Much of this site offers a binder little to hydrogen-bond with: it is a helical surface of aromatic and aliphatic side chains, broken by glycines. Beside it lies a polar stretch of histidines, glutamate and arginine, so a binder has to cover the greasy part while accommodating groups that are costly to take out of water.

The target was an aphid (Aphididae) lipid-binding serum glycoprotein N-terminal domain-containing protein, possibly just one domain of it: MSLNICFFNLFFNILLITAADKKNTINAFFDVLLSDNSHENRYKALLQTGIHDFSIGLFDGSGGRINKISNIQRTGNVIMHPGKEETWIEMSFIVQHLDVIWDNSTCFGIKCQLWATMLNNKFDVKMAVRPINCLVSYNINLNTVGTMEVSVSELPKYMPSFLFNGALYIVEVFFKGPLMESVKHRINHSVIHDFIDKNQINQICIAVNETIYTKID

The starting design was a 90-residue minibinder: MSLEERKKELKKEVDKRYEKMVKAHDEYEDLYFKYVEKNDKNGEELVKFSKEEKKEIKKYRKKGVKKAWKYVFVKEERNKVLKKLAEEEN

This is the structural model for those sequences.
Amino acid sequence: MSLNICFFNLFFNILLITAADKKNTINAFFDVLLSDNSHENRYKALLQTGIHDFSIGLFDGSGGRINKISNIQRTGNVIMHPGKEETWIEMSFIVQHLDVIWDNSTCFGIKCQLWATMLNNKFDVKMAVRPINCLVSYNINLNTVGTMEVSVSELPKYMPSFLFNGALYIVEVFFKGPLMESVKHRINHSVIHDFIDKNQINQICIAVNETIYTKID
Amino acid sequence: MSLEERKKELKKEVDKRYEKMVKAHDEYEDLYFKYVEKNDKNGEELVKFSKEEKKEIKKYRKKGVKKAWKYVFVKEERNKVLKKLAEEEN
């Protein structure tokens, strides 16, 4: 394998990638920003987020928090609206996996682990970007939750199934709405301060400036 | 009372308890979200309820959960009767 052939293939592949990104480079930028796992601080504020307690007689949970957020993917195109002093950005994304855990859980009077898994959570984002002094403000809104399931780590082996299934049913009936509101509230408020860090804010400003001033159409 | 007569009586009781559970659930949710809306502050990560609001939310929740358990138990009682009827047909 000659060195010239390997260099040519690498150079040609870089050119092909660049040509494919010409139409929607802002889409590719946000895809990288959303998928960047090196920003562990992104989740710190969410991990401190309090979720309301619940009690249904046999299942009790307190110290609730968002435990895990994963598989964040942009949906649809990023839409930019240039304005006089700021550019407005609209985009949507899906969070495929979002867990809520209650640190102090009891099941049938015995310590257990209760958690809720929310799947295919659809979010909308609106950003206002002022490039001159690099001010970015954003609002994230949880639109829909695909499914929510409540899980328990351990059960007493002598528990009648109708009691366990009844308790889970009651959790889903009486706590799904409050749980989803608590998660929505936490994500909307926490993401403002910690989901996008200072380096990412600077990168957003640069990307928006380059997109606006390099786009003729 | 025959198993068929008990089946019909339990169906009525299950439906009654379901409606009571739904009404209590709606009352609890209305109260809960009323206080969420009142106490939702921009920039705060947690909705904070007053001590009196927490007490009232807990009261409505306990009432609703109690009615939900009555529904679960009556439904299970009907399921037992249905199982016995199925066994007698064989």
């Amino acid at each position: 394998m000659s060195l010239n052939i390997c260099f040519f293939n690498l150079f040609f592949n870089i050119l092909l990638i660049t040509a494919a990104d010409k139409k929607n480079t802002i889409n590719a930028f946000f895809d990288v920003l959303l998928s960047d796992n090196s920003h562990e601080n992104r989740y710190k504020a969410l991990l401190q987020t309090g979720i309301h307690d619940f009690s249904i007689g046999l299942f009790d949970g307190s110290g609730g928090r968002i435990n895990k957020i994963s598989n964040i993917q942009r949906t649809g195109n990023v839409i930019m609206h240039p304005g006089k002093e700021e550019t407005w950005i609209e985009m949507s994304f899906i969070v495929q996996h979002l867990d809520v855990i209650w640190d102090n859980s009891t099941c049938f009077g015995i310590k257990c682990q209760l958690w809720a898994t929310m799947l295919n959570n659809k979010f909308d984002v609106k950003m206002a970007v002022r490039p001159i002094n690099c001010l970015v403000s954003y609002n994230i809104n949880l639109n829909t939750v695909g499914t929510m399931e409540v899980s328990v780590s351990e059960l007493p082996k002598y528990m009648p199934s109708f009691l366990f299934n009844g308790a889970l049913y009651i959790v889903e009936v009486f706590f799904k709405g409050p749980l989803m509101e608590s998660v929505k509230h936490r994500i909307n408020h926490s993401v403002i301060h910690d989901f996008i860090d200072k380096n990412q804010i600077n990168q957003i400003c640069i990307a928006v400036n380059e997109t606006i001033y390099t786009k003729i159409d | 009372m025959s198993l068929e007569e008990r089946k019909k009586e339990l169906k009525k009781e299950v439906d009654k308890r379901y409606e009571k559970m739904v009404k209590a659930h709606d009352e609890y949710e209305d109260l809960y979200f009323k206080y969420v809306e009142k106490n939702d502050k921009n920039g705060e990560e947690l909705v904070k309820f007053s001590k009196e609001e927490k007490k009232e939310i807990k009261k409505y929740r306990k009432k609703g959960v109690k009615k939900a358990w009555k529904y679960v138990f009556v439904k299970e009682e009907r399921n037992k009767v249905l199982k016995k009827l199925a066994e007698e047909e064989n």

The binder met the site with two helices and the loop between them. Every structure here, and every gain or loss in binding, was computed rather than measured.

## Candidate 1

Consider E44Q+V65T+E76N, which was predicted to worsen binding. Binder Gln44 gained a backbone hydrogen bond to target His189, and Asn76 stayed against target Phe162. However, Val65 in the second helix had touched target Ile56 and Ile170, whereas Thr65 reached only Ile56. A hydroxyl may have suited that nonpolar spot poorly. The start remained the running best.

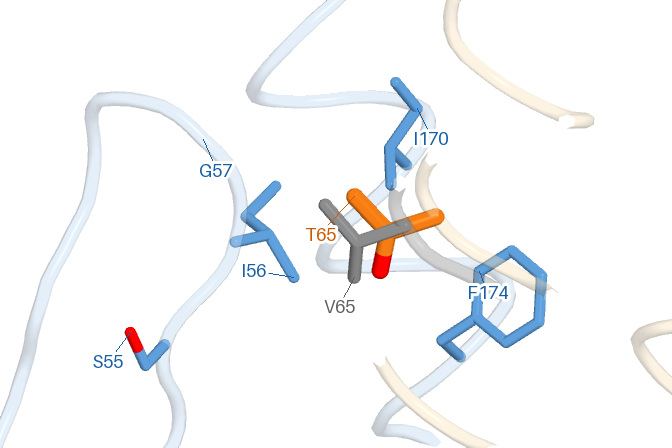
V65T near target Ile56 and Ile170, with the old side chain gray, the new one orange and target residues blue. Dashes in these pictures mark polar contacts in a single prediction; a bond that most other predictions lack is treated as absent in the text.

## Candidate 2

In simulations, H25Y+E44F+G64V was predicted to bind far less favorably than the running best. The complex could not be modelled reliably, leaving the new contacts unknown. His25, in the binder's first helix, had hydrogen-bonded to the backbone of target Val173, a bond the longer tyrosine might not reproduce.

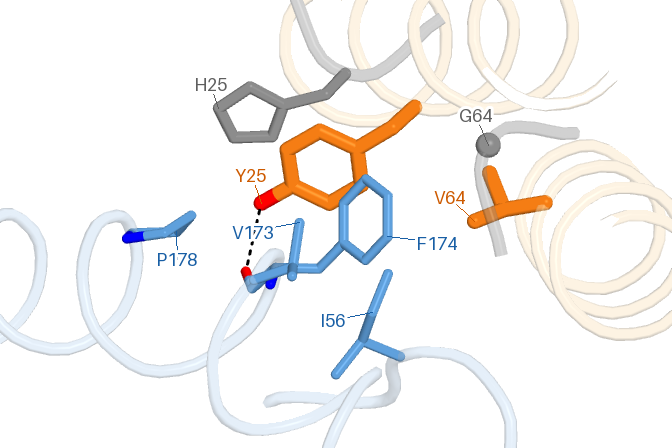
H25Y and G64V with target Ile56, Val173, Phe174 and Pro178.

## Candidate 3

There was reason to expect that Y32I+F33I+F49W made binding much weaker. No dependable placement emerged. Binder Tyr32 had covered target His52 and Pro178, hydrogen-bonding to the former, while Phe33 lay over target Gly177 and Glu181. Isoleucines lack the broad, flat faces that probably suited this surface.

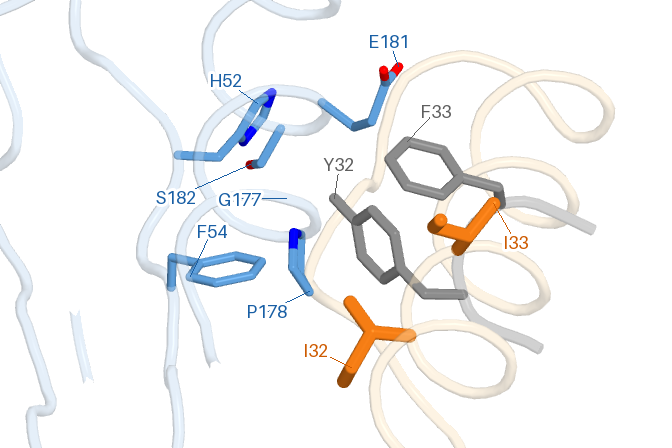
Y32I and F33I with target His52, Gly177, Pro178 and Glu181.

## Candidate 4

After D40S+E76R, the binder showed a predicted loss in affinity. Asp40 in its loop had hydrogen-bonded to target His185, which the shorter serine only grazed, and binder Val36 lost target Glu181. Arg76 still met target Phe162, so the visible damage centered on the loop's beginning.

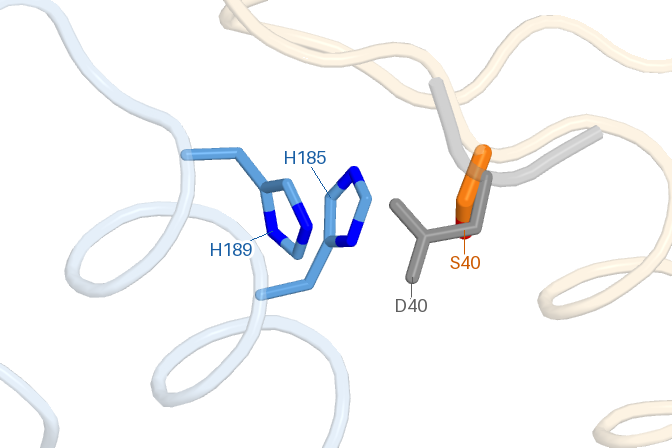
D40S near target His185 and His189.

## Candidate 5

The E45A+F73Q+E76D variant was dropped, predicted to bind far worse. Its position on the target was uncertain. Binder Phe73 had rested against target Phe162 and Leu163, and putting a polar amide beside these oily residues was one plausible cause.

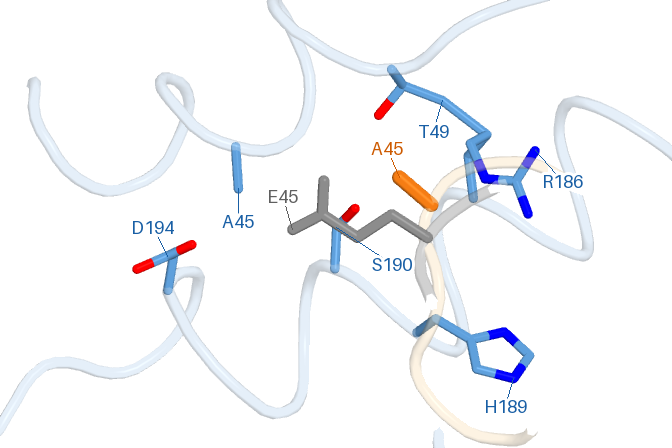
E45A, overlaid on the earlier design's pose, near target Arg186, His189 and Ser190.

## Candidate 6

Consider N42Q+L46V, which was predicted to improve binding. The contacts did not explain why. In the binder's loop, Gln42 had no persistent partner where asparagine had brushed target His189, and Val46 touched target Gly50 less than leucine had. This became the running best, carrying both mutations forward.

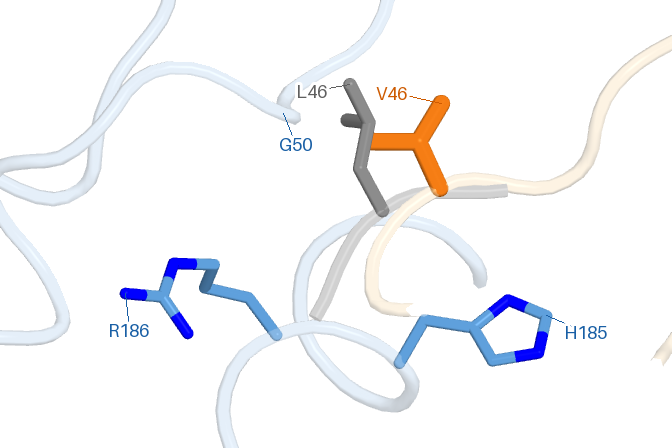
L46V with target Gly50, His185 and Arg186.

## Candidate 7

In simulations, E29N+E44D+E45W was predicted to bind much less favorably than the running best. Binder Trp45 lay against target Arg186 and made a backbone hydrogen bond to it, where glutamate had only skimmed the surface. Asn29 and Asp44 remained marginal, and binder Val36 lost target Glu181. Removing two negative charges may have hurt, but the contacts hardly explained so large a loss.

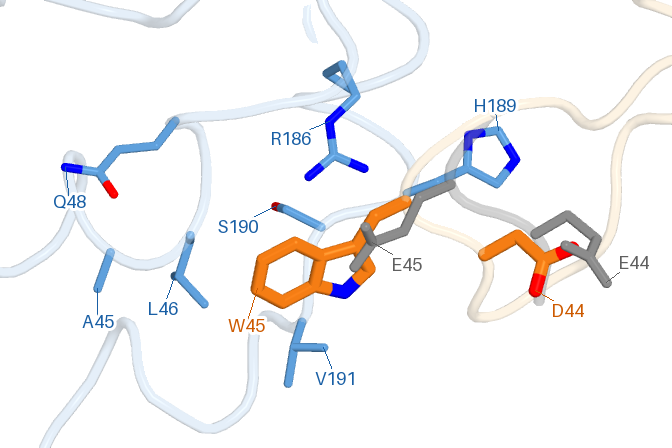
E45W and E44D near target Arg186, His189 and Ser190.

## Candidate 8

There was reason to expect that E44Y+R61Y+E76D weakened binding greatly. Binder Arg61, in the second helix, had leaned on target Phe175, and a rigid ring might not fit where that flexible chain did. Without a trustworthy model of the complex, none of the mutations could be singled out.

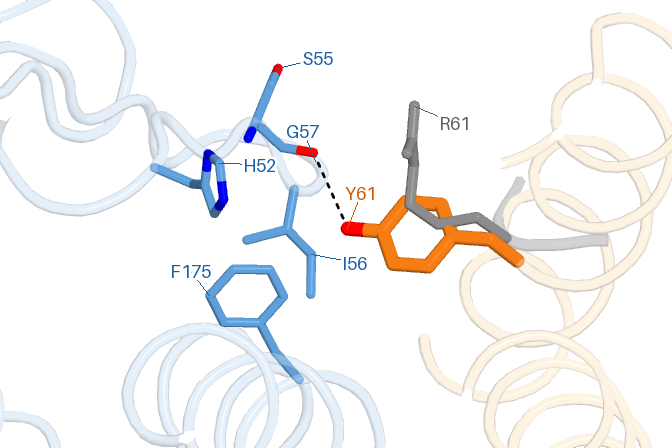
R61Y with target Ser55, Ile56 and Phe175.

## Candidate 9

After E45P+V46M+R61L, the binder showed a predicted gain in affinity. Binder Leu61 settled against target Ile56 and Phe174 instead of Phe175, a natural setting for a nonpolar side chain. Met46 reached target Gly50 and His52, beyond valine's light touch, and Pro45 made only glancing contacts but may have stiffened the loop.

The gain came although binder Val65 lost target Ile56, and Trp69 lost both target Leu58 and its hydrogen bond to the Ile56 backbone. All three mutations entered the running best.

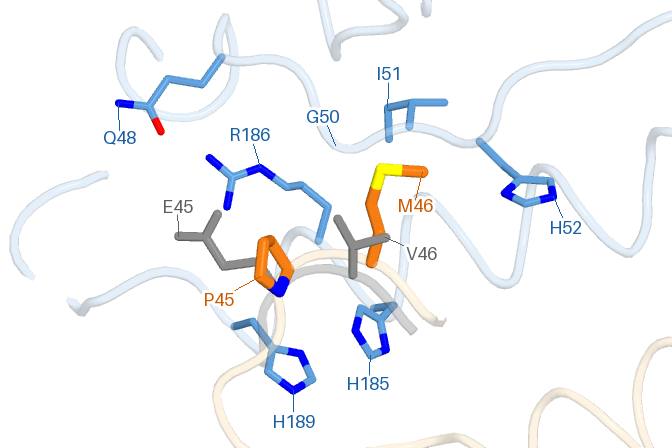
E45P and V46M with target Gly50, His52, His185 and His189.

## Candidate 10

The E29I+F33Y+L61F variant was set aside, predicted to bind worse. Binder Ile29 made firmer contact with target Pro178, Tyr33 hydrogen-bonded to the backbone of target Gly177, and Phe61 kept leucine's partners. These contacts did not account for the loss, though burying a hydroxyl can cost more than its new bond returns.

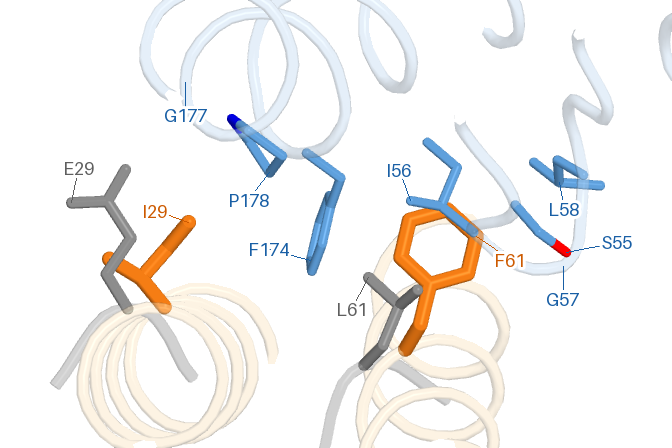
L61F and E29I with target Ile56, Phe174, Gly177 and Pro178.

## Candidate 11

Consider D40E+G43D+K62D, which was predicted to strengthen binding. Binder Glu40 came close to target Glu181, normally an unfavorable pairing, while Asp43 brushed target His189 and His193, and position 62 still had no lasting contact. Unchanged Gln42 now reached target Ile192, so a shift in the loop may have helped, as might the added negative charge. All three were carried into the new running best.

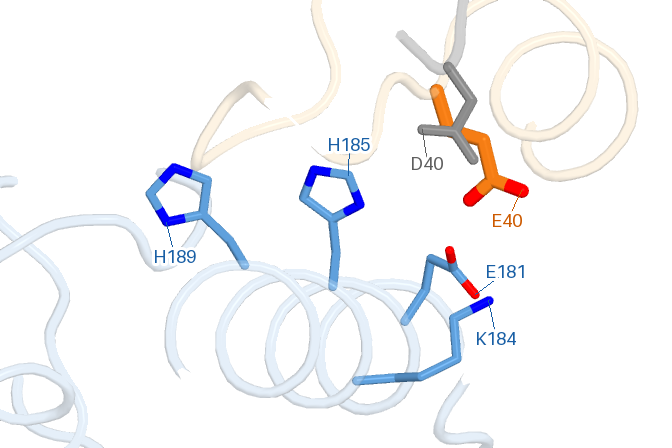
D40E near target Glu181, Lys184 and His185.

## Candidate 12

In simulations, E29R+Q42D+A68V was predicted to bind far less favorably than the running best, with no reliable binding geometry. Binder Ala68 had sat against target Ile170, where a branched valine might crowd the helices. The candidate also replaced the glutamine touching target Ile192 and reversed the charge at binder position 29.

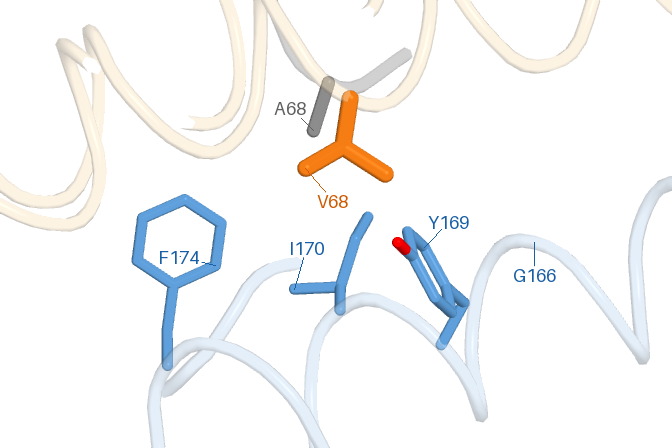
A68V with target Gly166, Tyr169, Ile170 and Phe174.

## Candidate 13

There was reason to expect that Y32H+V47I+V65W made binding much weaker. Binder His32 and Ile47 kept their predecessors' partners, and Trp65 spread beyond target Ile170 to Ile56, Gly57 and Ala167. In the loop, Pro45 gained a backbone hydrogen bond to target His185 but lost His189, and Gln42 lost target Ile192. The bulky indole may have shifted the whole binder.

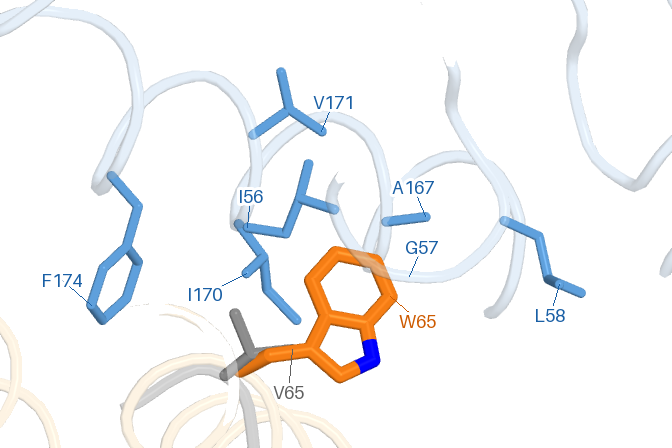
V65W with target Ile56, Gly57, Ala167 and Ile170.

## Candidate 14

After F33Y+V36L, the binder showed a predicted loss in affinity. Both enlarged first-helix residues still touched target Glu181, but Tyr33 lost target Gly177. Binder Gln42 also left target Ile192, and easing the repulsion between binder Glu40 and target Glu181 evidently did not compensate.

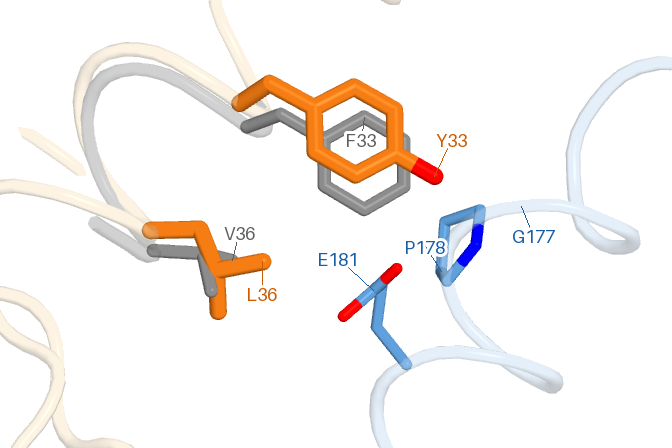
F33Y and V36L with target Gly177, Pro178 and Glu181.

## Candidate 15

The P45T+L61V+Y71V variant was discarded, predicted to bind far worse. Binder Val61 lost target Phe174 and only grazed Ile56, while Val71 lost target Tyr169, suggesting that both valines were too short. Thr45 traded target His189 for Arg186 and a backbone hydrogen bond to His185, as binder Glu44 lost its own bond there and Gln42 left target Ile192.

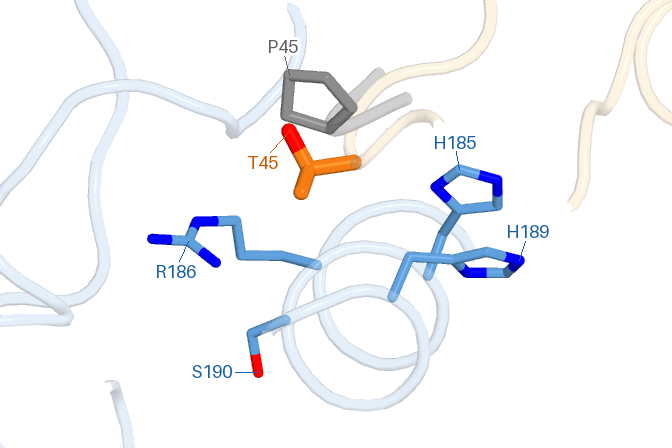
P45T with target His185, Arg186 and His189.

## Candidate 16

Consider H25Y+P45D+M46Y, which was predicted to worsen binding sharply. Binder Tyr25 stayed against target Val173 and Phe174 but lacked histidine's hydrogen bond. Asp45 and Tyr46 formed backbone hydrogen bonds to target His185, and Gln42 formed one to target His189 while losing Ile192. The new bonds apparently could not offset what was given up.

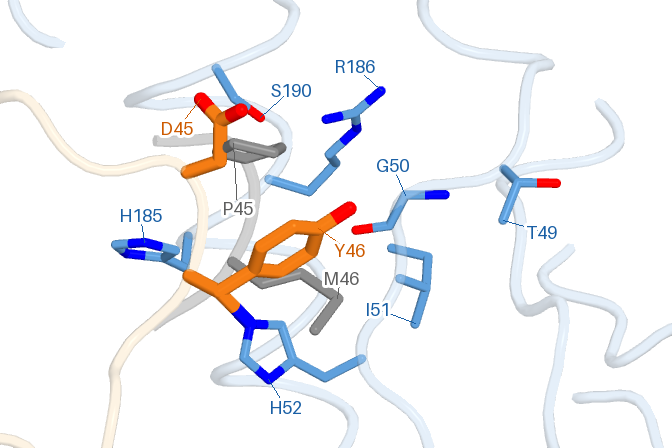
M46Y and P45D with target Gly50, His52, His185 and Arg186.

## Candidate 17

In simulations, Y32W+F33T+P45L was predicted to bind less favorably than the running best. Binder Trp32 added contact with target His52, but little Thr33 lost target Gly177 and Glu181, and Leu45 moved from target His189 to Arg186. Binder Val36 and Gln42 also lost their partners, suggesting that the first helix and loop had loosened together.

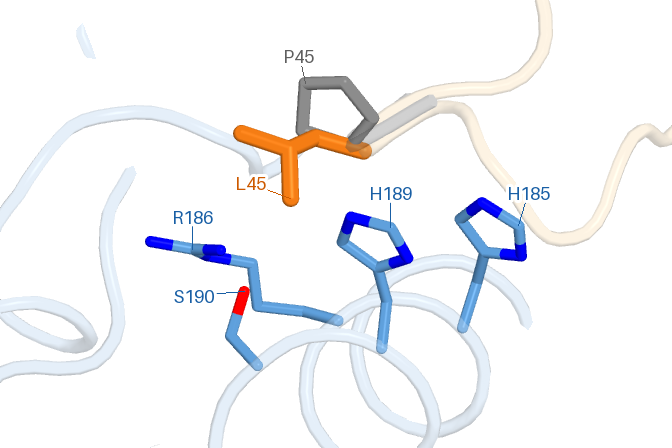
P45L with target His185, Arg186 and His189.

## Candidate 18

There was reason to expect that Q42L+Y71N+E76G made binding far weaker. The complex was too uncertain to read. Binder Gln42, Tyr71 and Glu76 had touched target Ile192, Tyr169 and Phe162, respectively. Asparagine removed an aromatic surface, and glycine may have destabilized the second helix.

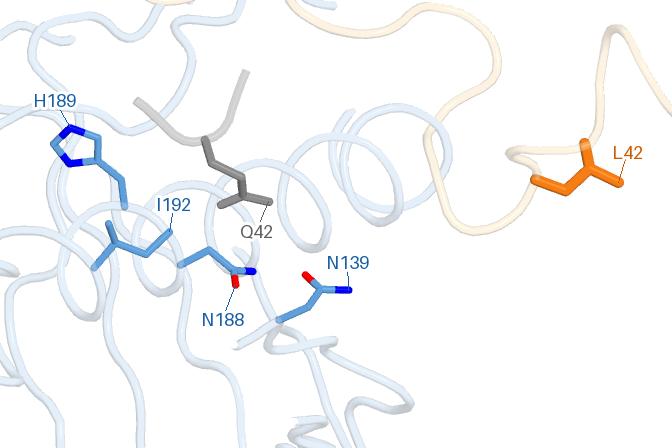
Q42L, overlaid on the earlier design's pose, near target His189 and Ile192.

## The resulting design

Candidate 11 was the overall best, with a confidently modelled interface and far better predicted binding than the start. It carried D40E+N42Q+G43D+E45P+L46M+R61L+K62D.

Its sequence was: MSLEERKKELKKEVDKRYEKMVKAHDEYEDLYFKYVEKNEKQDEPMVKFSKEEKKEIKKYLDKGVKKAWKYVFVKEERNKVLKKLAEEEN

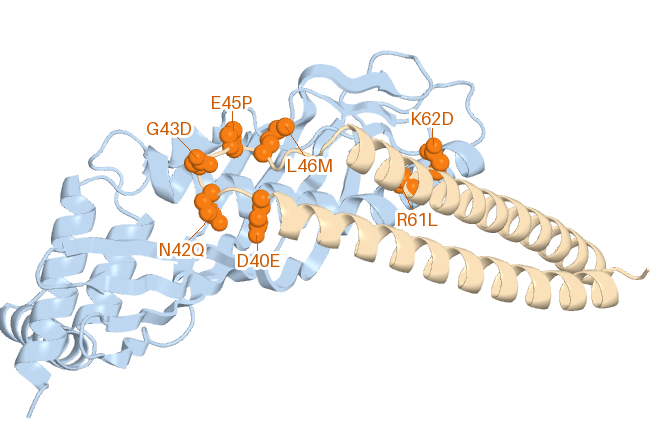
The final complex, with the target pale blue, the binder pale orange and side chains that differ from the start as orange spheres.

## What the predictions favored

Mutations always came in groups, so these preferences are inferences. Against the target's nonpolar face, the predictions favored medium-sized Leu61 by Ile56 and Phe174, compact Val65 and Ala68 by Ile170, and aromatic Tyr71 and Phe73 by Tyr169 and Phe162. Binder Met21, Tyr28, Trp69 and Val72 also carried this interface but were never varied.

In the binder's first helix, the predictions favored His25 for its hydrogen bond to the backbone of target Val173, and the rings of Tyr32 and Phe33 over target Pro178 and Gly177. In the loop, they favored Gln42 reaching target Ile192, Pro45 against target His189 and flexible Met46 by target Gly50, with binder Lys41 and Glu44 making backbone hydrogen bonds to target His185.

They disfavored candidates that shrank the contacting aromatics, put polar groups on the nonpolar face, enlarged binder positions 65 or 68, or replaced Glu76 beside target Phe162. Extra contacts and hydrogen bonds often accompanied weaker predicted binding, so each mutation was best judged together with what moved elsewhere in the interface.